Interviewer: This site on an archaeal clan AA aspartic protease mixes greasy side chains, exposed backbone and charges of both signs. A binder has to cover the grease without stranding the polar groups.

The target sequence is MNPYFLDDIPVLEVIIKNPVMNKVFPSEGTVIAILDTGFEGFLLIPEDVFKQLSFDELSLEQRELILANSLSIRSTGTFGEVVIPSLKNRFDGFIETIKGIEEIVVGTELIEKLRLTLDYCTRRIEVKSCKEV

The starting minibinder, 71 residues long, is NKEKAYKHARQLYLALREGIDFDVLERYINFFEFSEEEIERIIKDAREYGVSEEDIEKILEILEENYEENQ

Predicted starting complex, target first:
Amino acid sequence: MNPYFLDDIPVLEVIIKNPVMNKVFPSEGTVIAILDTGFEGFLLIPEDVFKQLSFDELSLEQRELILANSLSIRSTGTFGEVVIPSLKNRFDGFIETIKGIEEIVVGTELIEKLRLTLDYCTRRIEVKSCKEV
Amino acid sequence: NKEKAYKHARQLYLALREGIDFDVLERYINFFEFSEEEIERIIKDAREYGVSEEDIEKILEILEENYEENQ
């Protein structure tokens, strides 16, 4: 399904995979991820999703994320895969989690691989692979 | 360092035990862009962790191919 606005929030339907452990979330269909150009990462997911995908069994790395209010928080993450069915494409990247996060968030490390148009005036979102000029 | 290499060796062991597709293994290795020194340490630790010599050879083939392409 193409990306859309949900309550004025731009969202993308994705499938998240741990290809190393052969785990998939959700088990059927897709999940909604928030498109957030202010998140300087690839994919941020809740801790329970991170554990369900067995990412916690992989080699984990920590990142320091600096918030706008000068506070820093630590994330934990590892190698993973995001499938975007509307593009018929997949992307490898750093999938991470932070305590207390309840949303799935796509950041600039994934967005920079896309041609993304956010049109709040017409409430339309268009996403394409960078190879499709 | 030693701890980082050991973690990757453990991950390779677990992945091989779960029947990883070698295409996925290659993508994992390419994601981290291991140096030649890191490769040698990871293989040593993988043997110590219990990875079979048959699987070690497959890992080395992937690592050797990536090393040649980076030269």
């Amino acid at each position: 399904m193409n990306p859309y606005f949900l309550d004025d929030i731009p969202v993308l339907e994705v499938i998240i995979k741990n290809p190393v452990m052969n785990k998939v979330f959700p088990s059927e269909g897709t999940v909604i991820a928030i498109l957030d150009t202010g998140f300087e990462g690839f994919l941020l997911i809740p801790e329970d999703v991170f554990k369900q995908l067995s990412f916690d069994e992989l080699s984990l790395e920590q990142r320091e994320l600096i918030l706008a209010n000068s506070l820093s928080i630590r994330s934990t993450g590892t190698f993973g895969e995001v499938v975007i069915p509307s593009l018929k494409n997949r992307f490898d990247g750093f999938i991470e989690t932070i305590k207390g996060i309840e949303e799935i968030v796509v950041g600039t490390e994934l967005i920079e691989k896309l041609r993304l148009t956010l049109d709040y005036c017409t409430r339309r979102i268009e996403v394409k692979s960078c190879k499709e000029v | 360092n030693k701890e980082k290499a050991y973690k990757h060796a453990r991950q390779l062991y677990l992945a091989l035990r779960e029947g990883i597709d070698f295409d996925v293994l290659e993508r994992y290795i390419n994601f981290f862009e291991f140096s030649e020194e890191e490769i040698e340490r990871i293989i040593k630790d993988a043997r110590e962790y219990g990875v079979s010599e048959e699987d070690i050879e497959k890992i080395l083939e992937i690592l050797e191919e990536n090393y040649e392409e980076n030269q």

How do they meet?

Designer: The binder's first helix lies against the target's Leu58 and Ser59, and its second crosses Val20, Phe79 and a charged strand surface. Every structure and outcome here is computed, not measured. Each candidate is compared with the parent, the best design so far.

Interviewer: Take Tyr28Phe with Phe31Leu. Is predicted binding stronger or weaker?

Designer: Weaker. In the parent both rings touch the target's Phe79, and Phe31 also covers Gly93 and Phe94. The candidate has no reliable placement, so either the missing hydroxyl or the missing ring could be responsible.

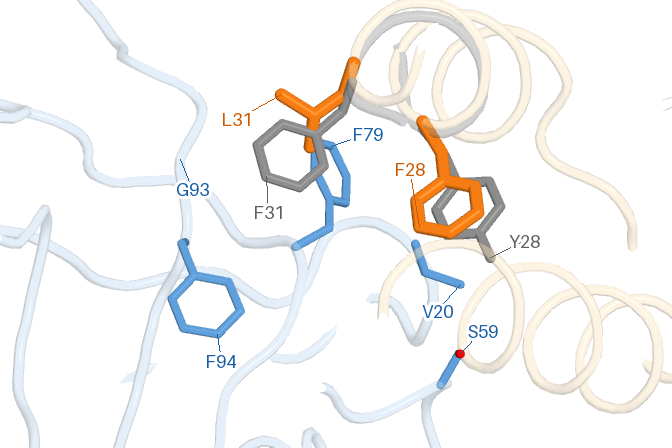
Tyr28Phe and Phe31Leu are overlaid on the parent's pose near the target's Phe79 and Phe94, with old side chains gray, new ones orange and target residues blue. These views use one predicted model apiece and draw its polar contacts as dashes; a bond that most other predictions lack is treated as absent in the text.

Interviewer: What do Val24Met and Phe31His do to predicted affinity?

Designer: They lower it, and the docking becomes uncertain. The parent's Val24 rests on the target's Pro19 and Val20. Methionine may be too long there, or histidine too polar for Phe31's aromatic surroundings.

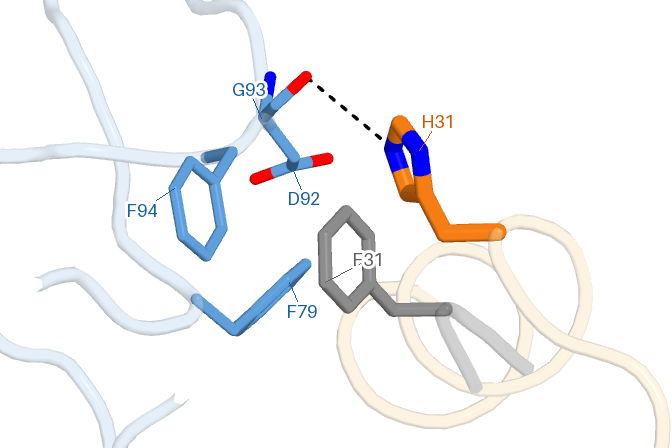
Phe31His is shown with the target's Phe79, Gly93 and Phe94.

Interviewer: Do Arg10Tyr and Phe31Asp leave predicted binding unchanged?

Designer: No, it goes down, with no trustworthy pose. The binder's Arg10 only grazes the target's Glu57, whereas Phe31 covers a hydrophobic patch. Burying a carboxylate there seems costly, though this pair cannot isolate that effect.

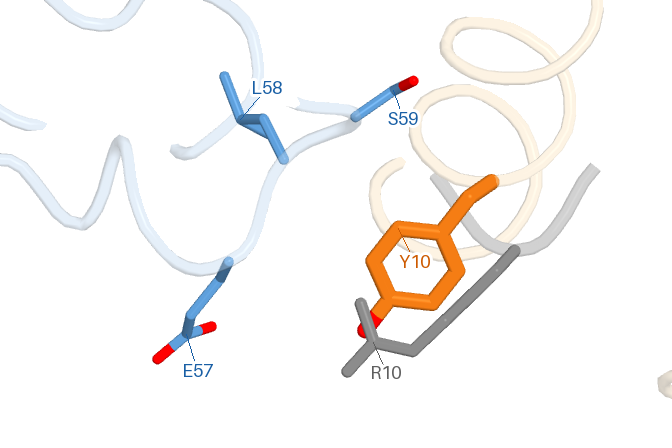
Arg10Tyr is overlaid on the parent's pose beside the target's Glu57, Leu58 and Ser59.

Interviewer: Does Arg27Trp with Phe32Met retain, exceed or fall short of the parent's predicted binding?

Designer: It falls short, and its position is unresolved. The parent's Arg27 forms salt bridges with the target's Glu81 and Asp92, which tryptophan cannot reproduce. Methionine also replaces a loop ring that touches the target's Phe79.

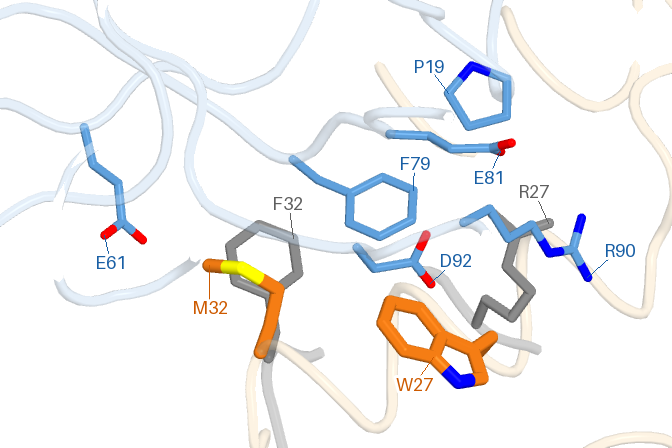
Arg27Trp and Phe32Met are overlaid on the parent's pose near the target's Phe79, Glu81 and Asp92.

Interviewer: If we swap in Gln11Arg and Arg27Tyr, is the binder expected to hold on differently?

Designer: Yes, it loses hold in the prediction and finds no clear seat. The parent's Gln11 lies against the target's Leu58 and hydrogen-bonds to the Ser59 backbone. Arginine might disrupt that fit, while tyrosine removes the charge at 27.

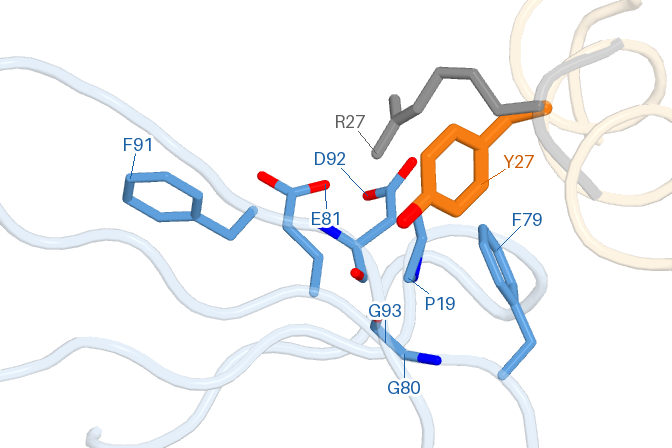
Arg27Tyr is overlaid on the parent's pose by the target's Phe79, Glu81 and Asp92.

Interviewer: For Arg27Leu alone, is computed binding stronger or weaker?

Designer: Weaker, without a dependable pose. Leucine could mimic arginine's packing against the target's Phe79 and remove the like charge near its Arg90. Pairing with the target's acids apparently matters more.

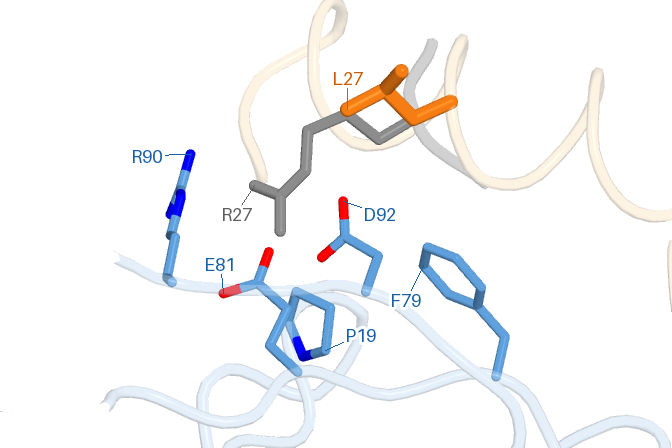
Arg27Leu is shown with the target's Phe79, Glu81, Arg90 and Asp92.

Interviewer: What do Ile20Val and Arg27Asn do to expected affinity?

Designer: They lower it, leaving the arrangement in doubt. Valine shortens a binder loop residue that touches the target's Val20. Asparagine is polar but short and neutral, so it cannot replace the salt bridges, a plausible cause of the decline.

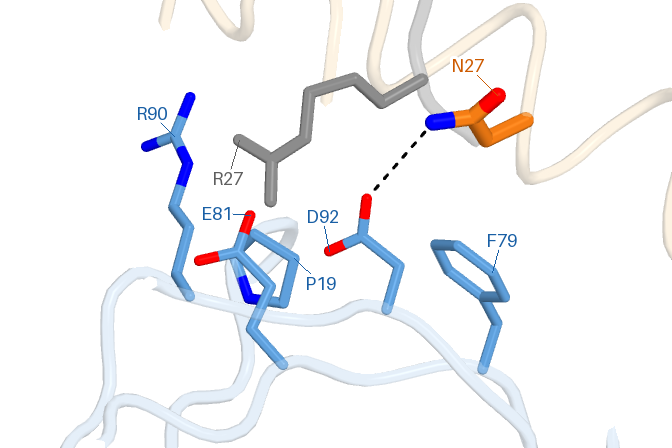
Arg27Asn is shown with the target's Phe79, Glu81 and Asp92.

Interviewer: Does Arg27Tyr by itself leave modelled binding unchanged?

Designer: No, it goes down, and no convincing complex emerges. This mutation hurts even without Gln11Arg. A ring and a hydroxyl seem poor substitutes for a positive charge beside the target's Glu81 and Asp92.

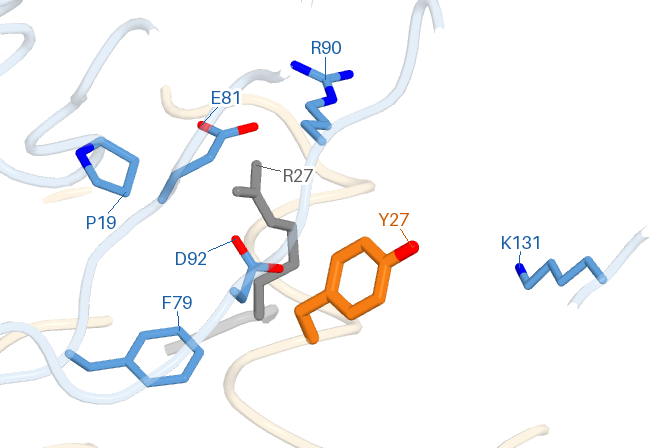
Arg27Tyr is shown with the target's Phe79, Glu81, Arg90 and Asp92.

Interviewer: Does Gln11Ser retain, exceed or fall short of the parent's predicted binding?

Designer: It exceeds it and becomes the parent. Serine gives up packing on the target's Ser59 but keeps the backbone hydrogen bond and the Leu58 contact. The binder's Lys7 now touches Ser59, and Arg10 forms a salt bridge with the target's Glu57. The smaller side chain may let the first helix settle better.

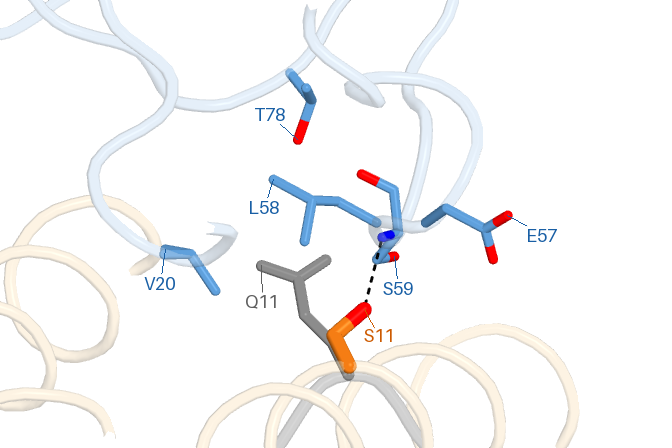
Gln11Ser is shown with the target's Glu57, Leu58 and Ser59.

Interviewer: If we swap in Tyr28Ile, does the predicted hold change?

Designer: Yes, it weakens sharply, and the binder cannot be placed with confidence. The parent's Tyr28 spans the target's Val20 and Phe79. Isoleucine is hydrophobic too, but probably lacks the reach and flat face needed.

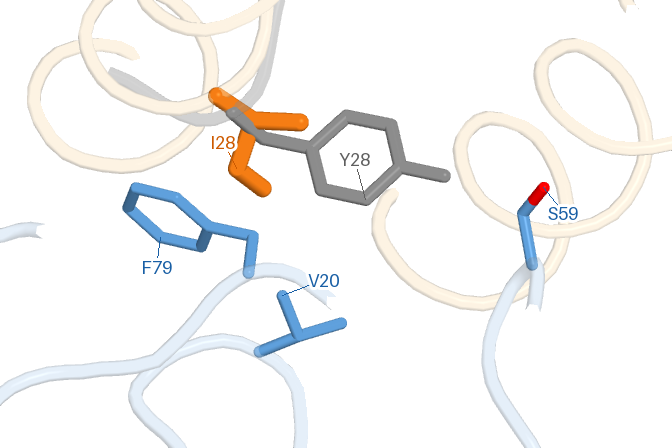
Tyr28Ile is shown with the target's Val20, Ser59 and Phe79.

Interviewer: With Arg27Asp, is predicted binding stronger or weaker?

Designer: Much weaker, with no settled pose. Aspartate might suit the target's Arg90, but it puts a negative charge where arginine pairs with Glu81 and Asp92. Attraction presumably turns into repulsion.

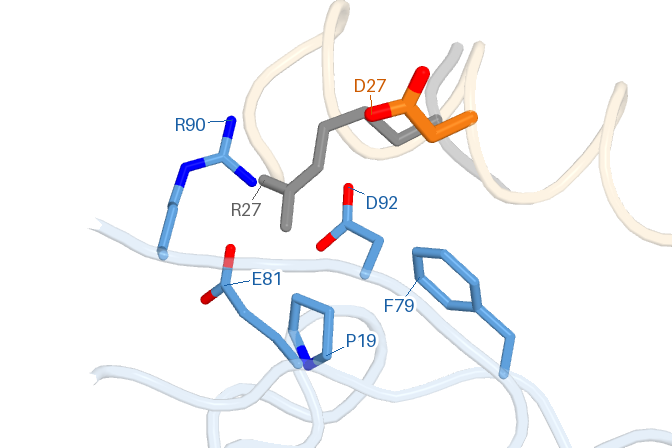
Arg27Asp is shown with the target's Glu81, Arg90 and Asp92.

Interviewer: What does Ile20Val alone do to computed affinity?

Designer: It raises it, so the mutation is kept. Isoleucine sits against the target's Val20, while valine merely brushes Pro19, Val20 and Asn22. The binder's Ser11 also loses touch with the target's Leu58, so the contacts don't explain the gain. It does suggest that Arg27Asn caused the earlier pair's decline.

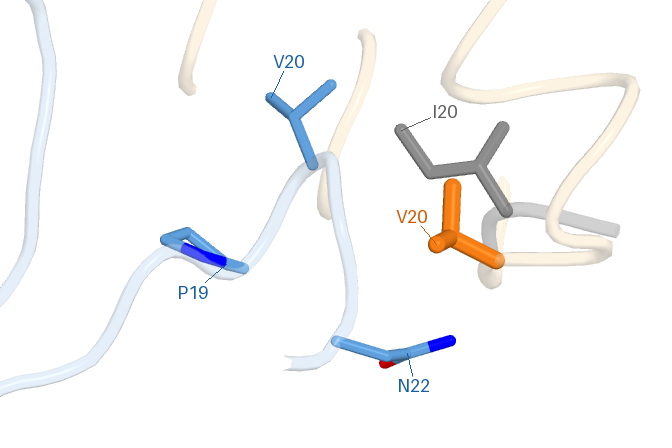
Ile20Val is shown with the target's Pro19, Val20 and Asn22.

Interviewer: Do His8Phe and Asp45Asn leave predicted binding unchanged?

Designer: No, it goes up, and both carry forward. Phenylalanine rests on the target's Ser59 as histidine does, and position 45, in the third helix, has no steady contact either way. The binder's Lys7 gains a hydrogen bond to the target's Asp56 backbone, and Ser11 and Tyr28 pick up Leu58. Meanwhile Lys7 leaves Ser59, Arg10 loses a hydrogen bond to the Glu57 backbone, and Arg27 stops packing against Arg90. The rearrangement may help, but neither mutation earns individual credit.

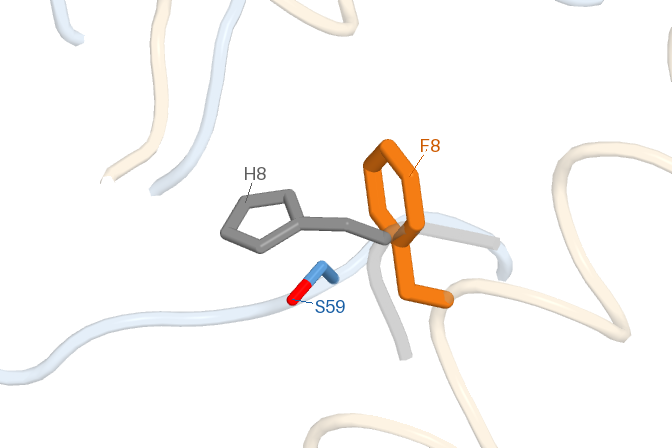
His8Phe is shown with the target's Ser59.

Interviewer: Does Lys4Arg with Val20Thr retain, exceed or fall short of the parent's modelled binding?

Designer: It exceeds it and becomes the parent. In the first helix, lysine only skims the target's Ser59 and Glu61, whereas arginine forms a salt bridge with Glu61. Threonine, shaped like valine, keeps packing on the target's Val20 and adds hydrogen bonds to that residue's backbone and to Asn22. Either mutation could contribute.

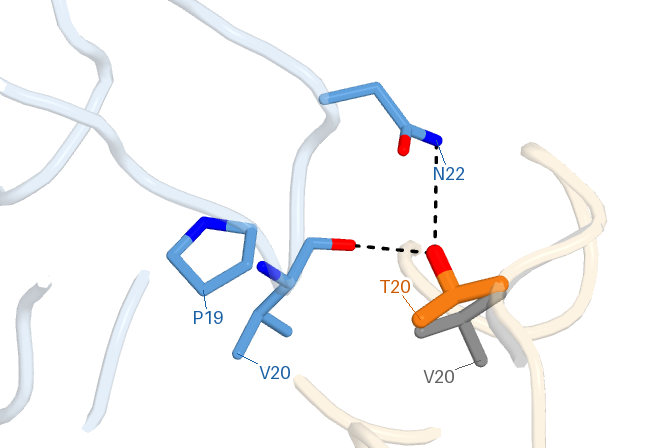
Val20Thr is shown with the target's Pro19, Val20 and Asn22.

Interviewer: If we swap in Arg27Trp and Tyr28Trp, is the binder predicted to hold on differently?

Designer: Yes, its predicted hold is far poorer. Trp27 touches the target's Pro19, Gly80, Glu81 and Asp92 and hydrogen-bonds to Asp92, but the salt bridges vanish. Trp28 keeps Val20 and Leu58 but lacks Tyr28's hydrogen bond to the Ser59 backbone, and neither tryptophan packs on Phe79. The binder's Lys7 loses Asp56, Leu58 and Leu60. New contacts from its Ser11 to the Ser59 backbone and Glu18 to Met21 apparently cannot compensate.

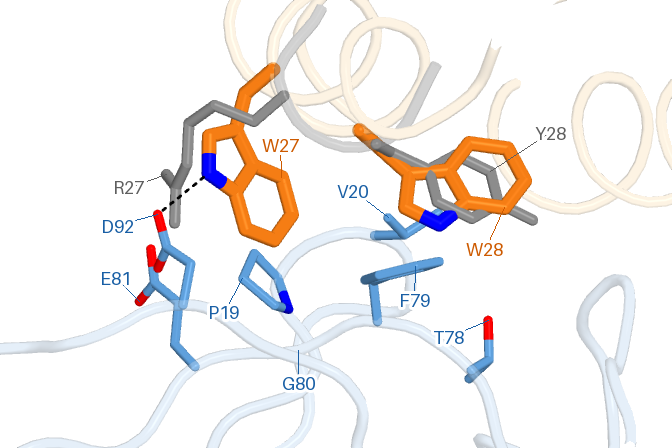
Arg27Trp and Tyr28Trp are shown with the target's Val20, Phe79, Glu81 and Asp92.

Interviewer: With Leu14Ile and Tyr28Glu, is expected binding stronger or weaker?

Designer: Much weaker. In the first helix, Ile14 keeps leucine's contact with the target's Met21 but loses Glu57. Glu28 still touches Val20 and Phe79, but loses Leu58 and the Ser59 hydrogen bond. The binder's Lys7 also leaves Leu60, and Phe8 leaves Ser59. A charge among greasy residues is a likely penalty, although Leu14Ile may share the blame.

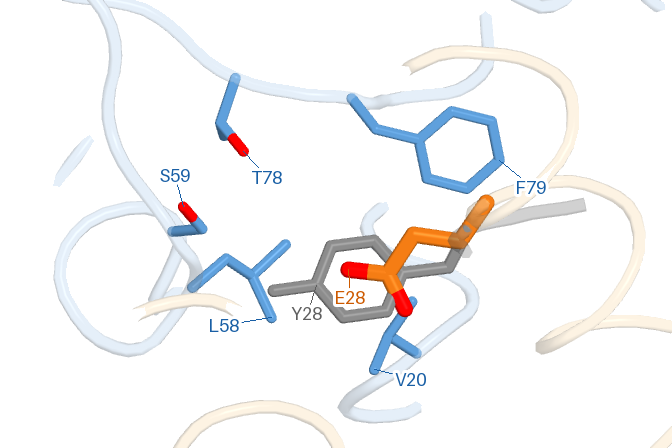
Tyr28Glu is shown with the target's Val20, Leu58, Ser59 and Phe79.

Interviewer: Which design comes out best overall?

Designer: The one carrying Lys4Arg, His8Phe, Gln11Ser, Asp45Asn and Ile20Thr, reached through valine. Its predicted binding is far better than the starting design's, and its modelled interface is confident.

Its sequence is NKERAYKFARSLYLALREGTDFDVLERYINFFEFSEEEIERIIKNAREYGVSEEDIEKILEILEENYEENQ

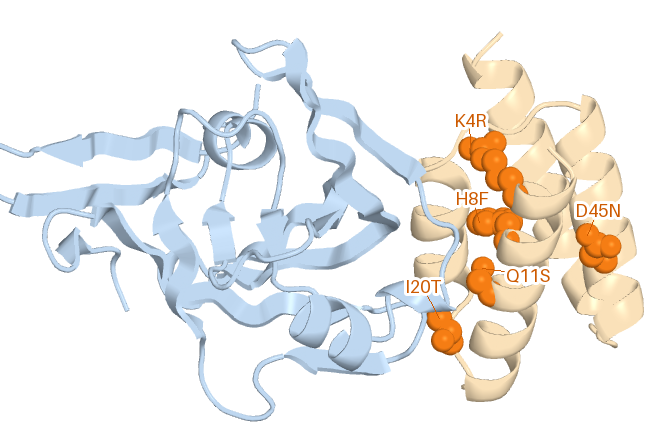
The final complex shows the target in pale blue, the binder in pale orange and side chains that differ from the start as orange spheres.

Interviewer: So what does this target want from a binder?

Designer: The predictions favor a second helix with Arg27 paired to the target's Glu81 and Asp92, and Tyr28 spanning Val20, Leu58 and Phe79 while hydrogen-bonding to the Ser59 backbone. They also favor keeping Phe31 over Phe79, Gly93 and Phe94, and compact Val24 against Pro19 and Val20, though those positions change only in pairs.

In the first helix, the favored design has a small Ser11 against the target's Leu58, Phe8 on Ser59 and Leu14 on Met21. Its Arg4 and Arg10 meet the target's Glu61 and Glu57, and Lys7 reaches the Asp56 backbone. At binder position 20, a short branched side chain is preferred, and threonine offers hydrogen bonds as well.

The predictions argue against removing or reversing the charge at 27, replacing the tyrosine at 28, or trading Phe31 for something smaller or more polar. Added bulk does not appear to make up for lost charge pairing and aromatic fit.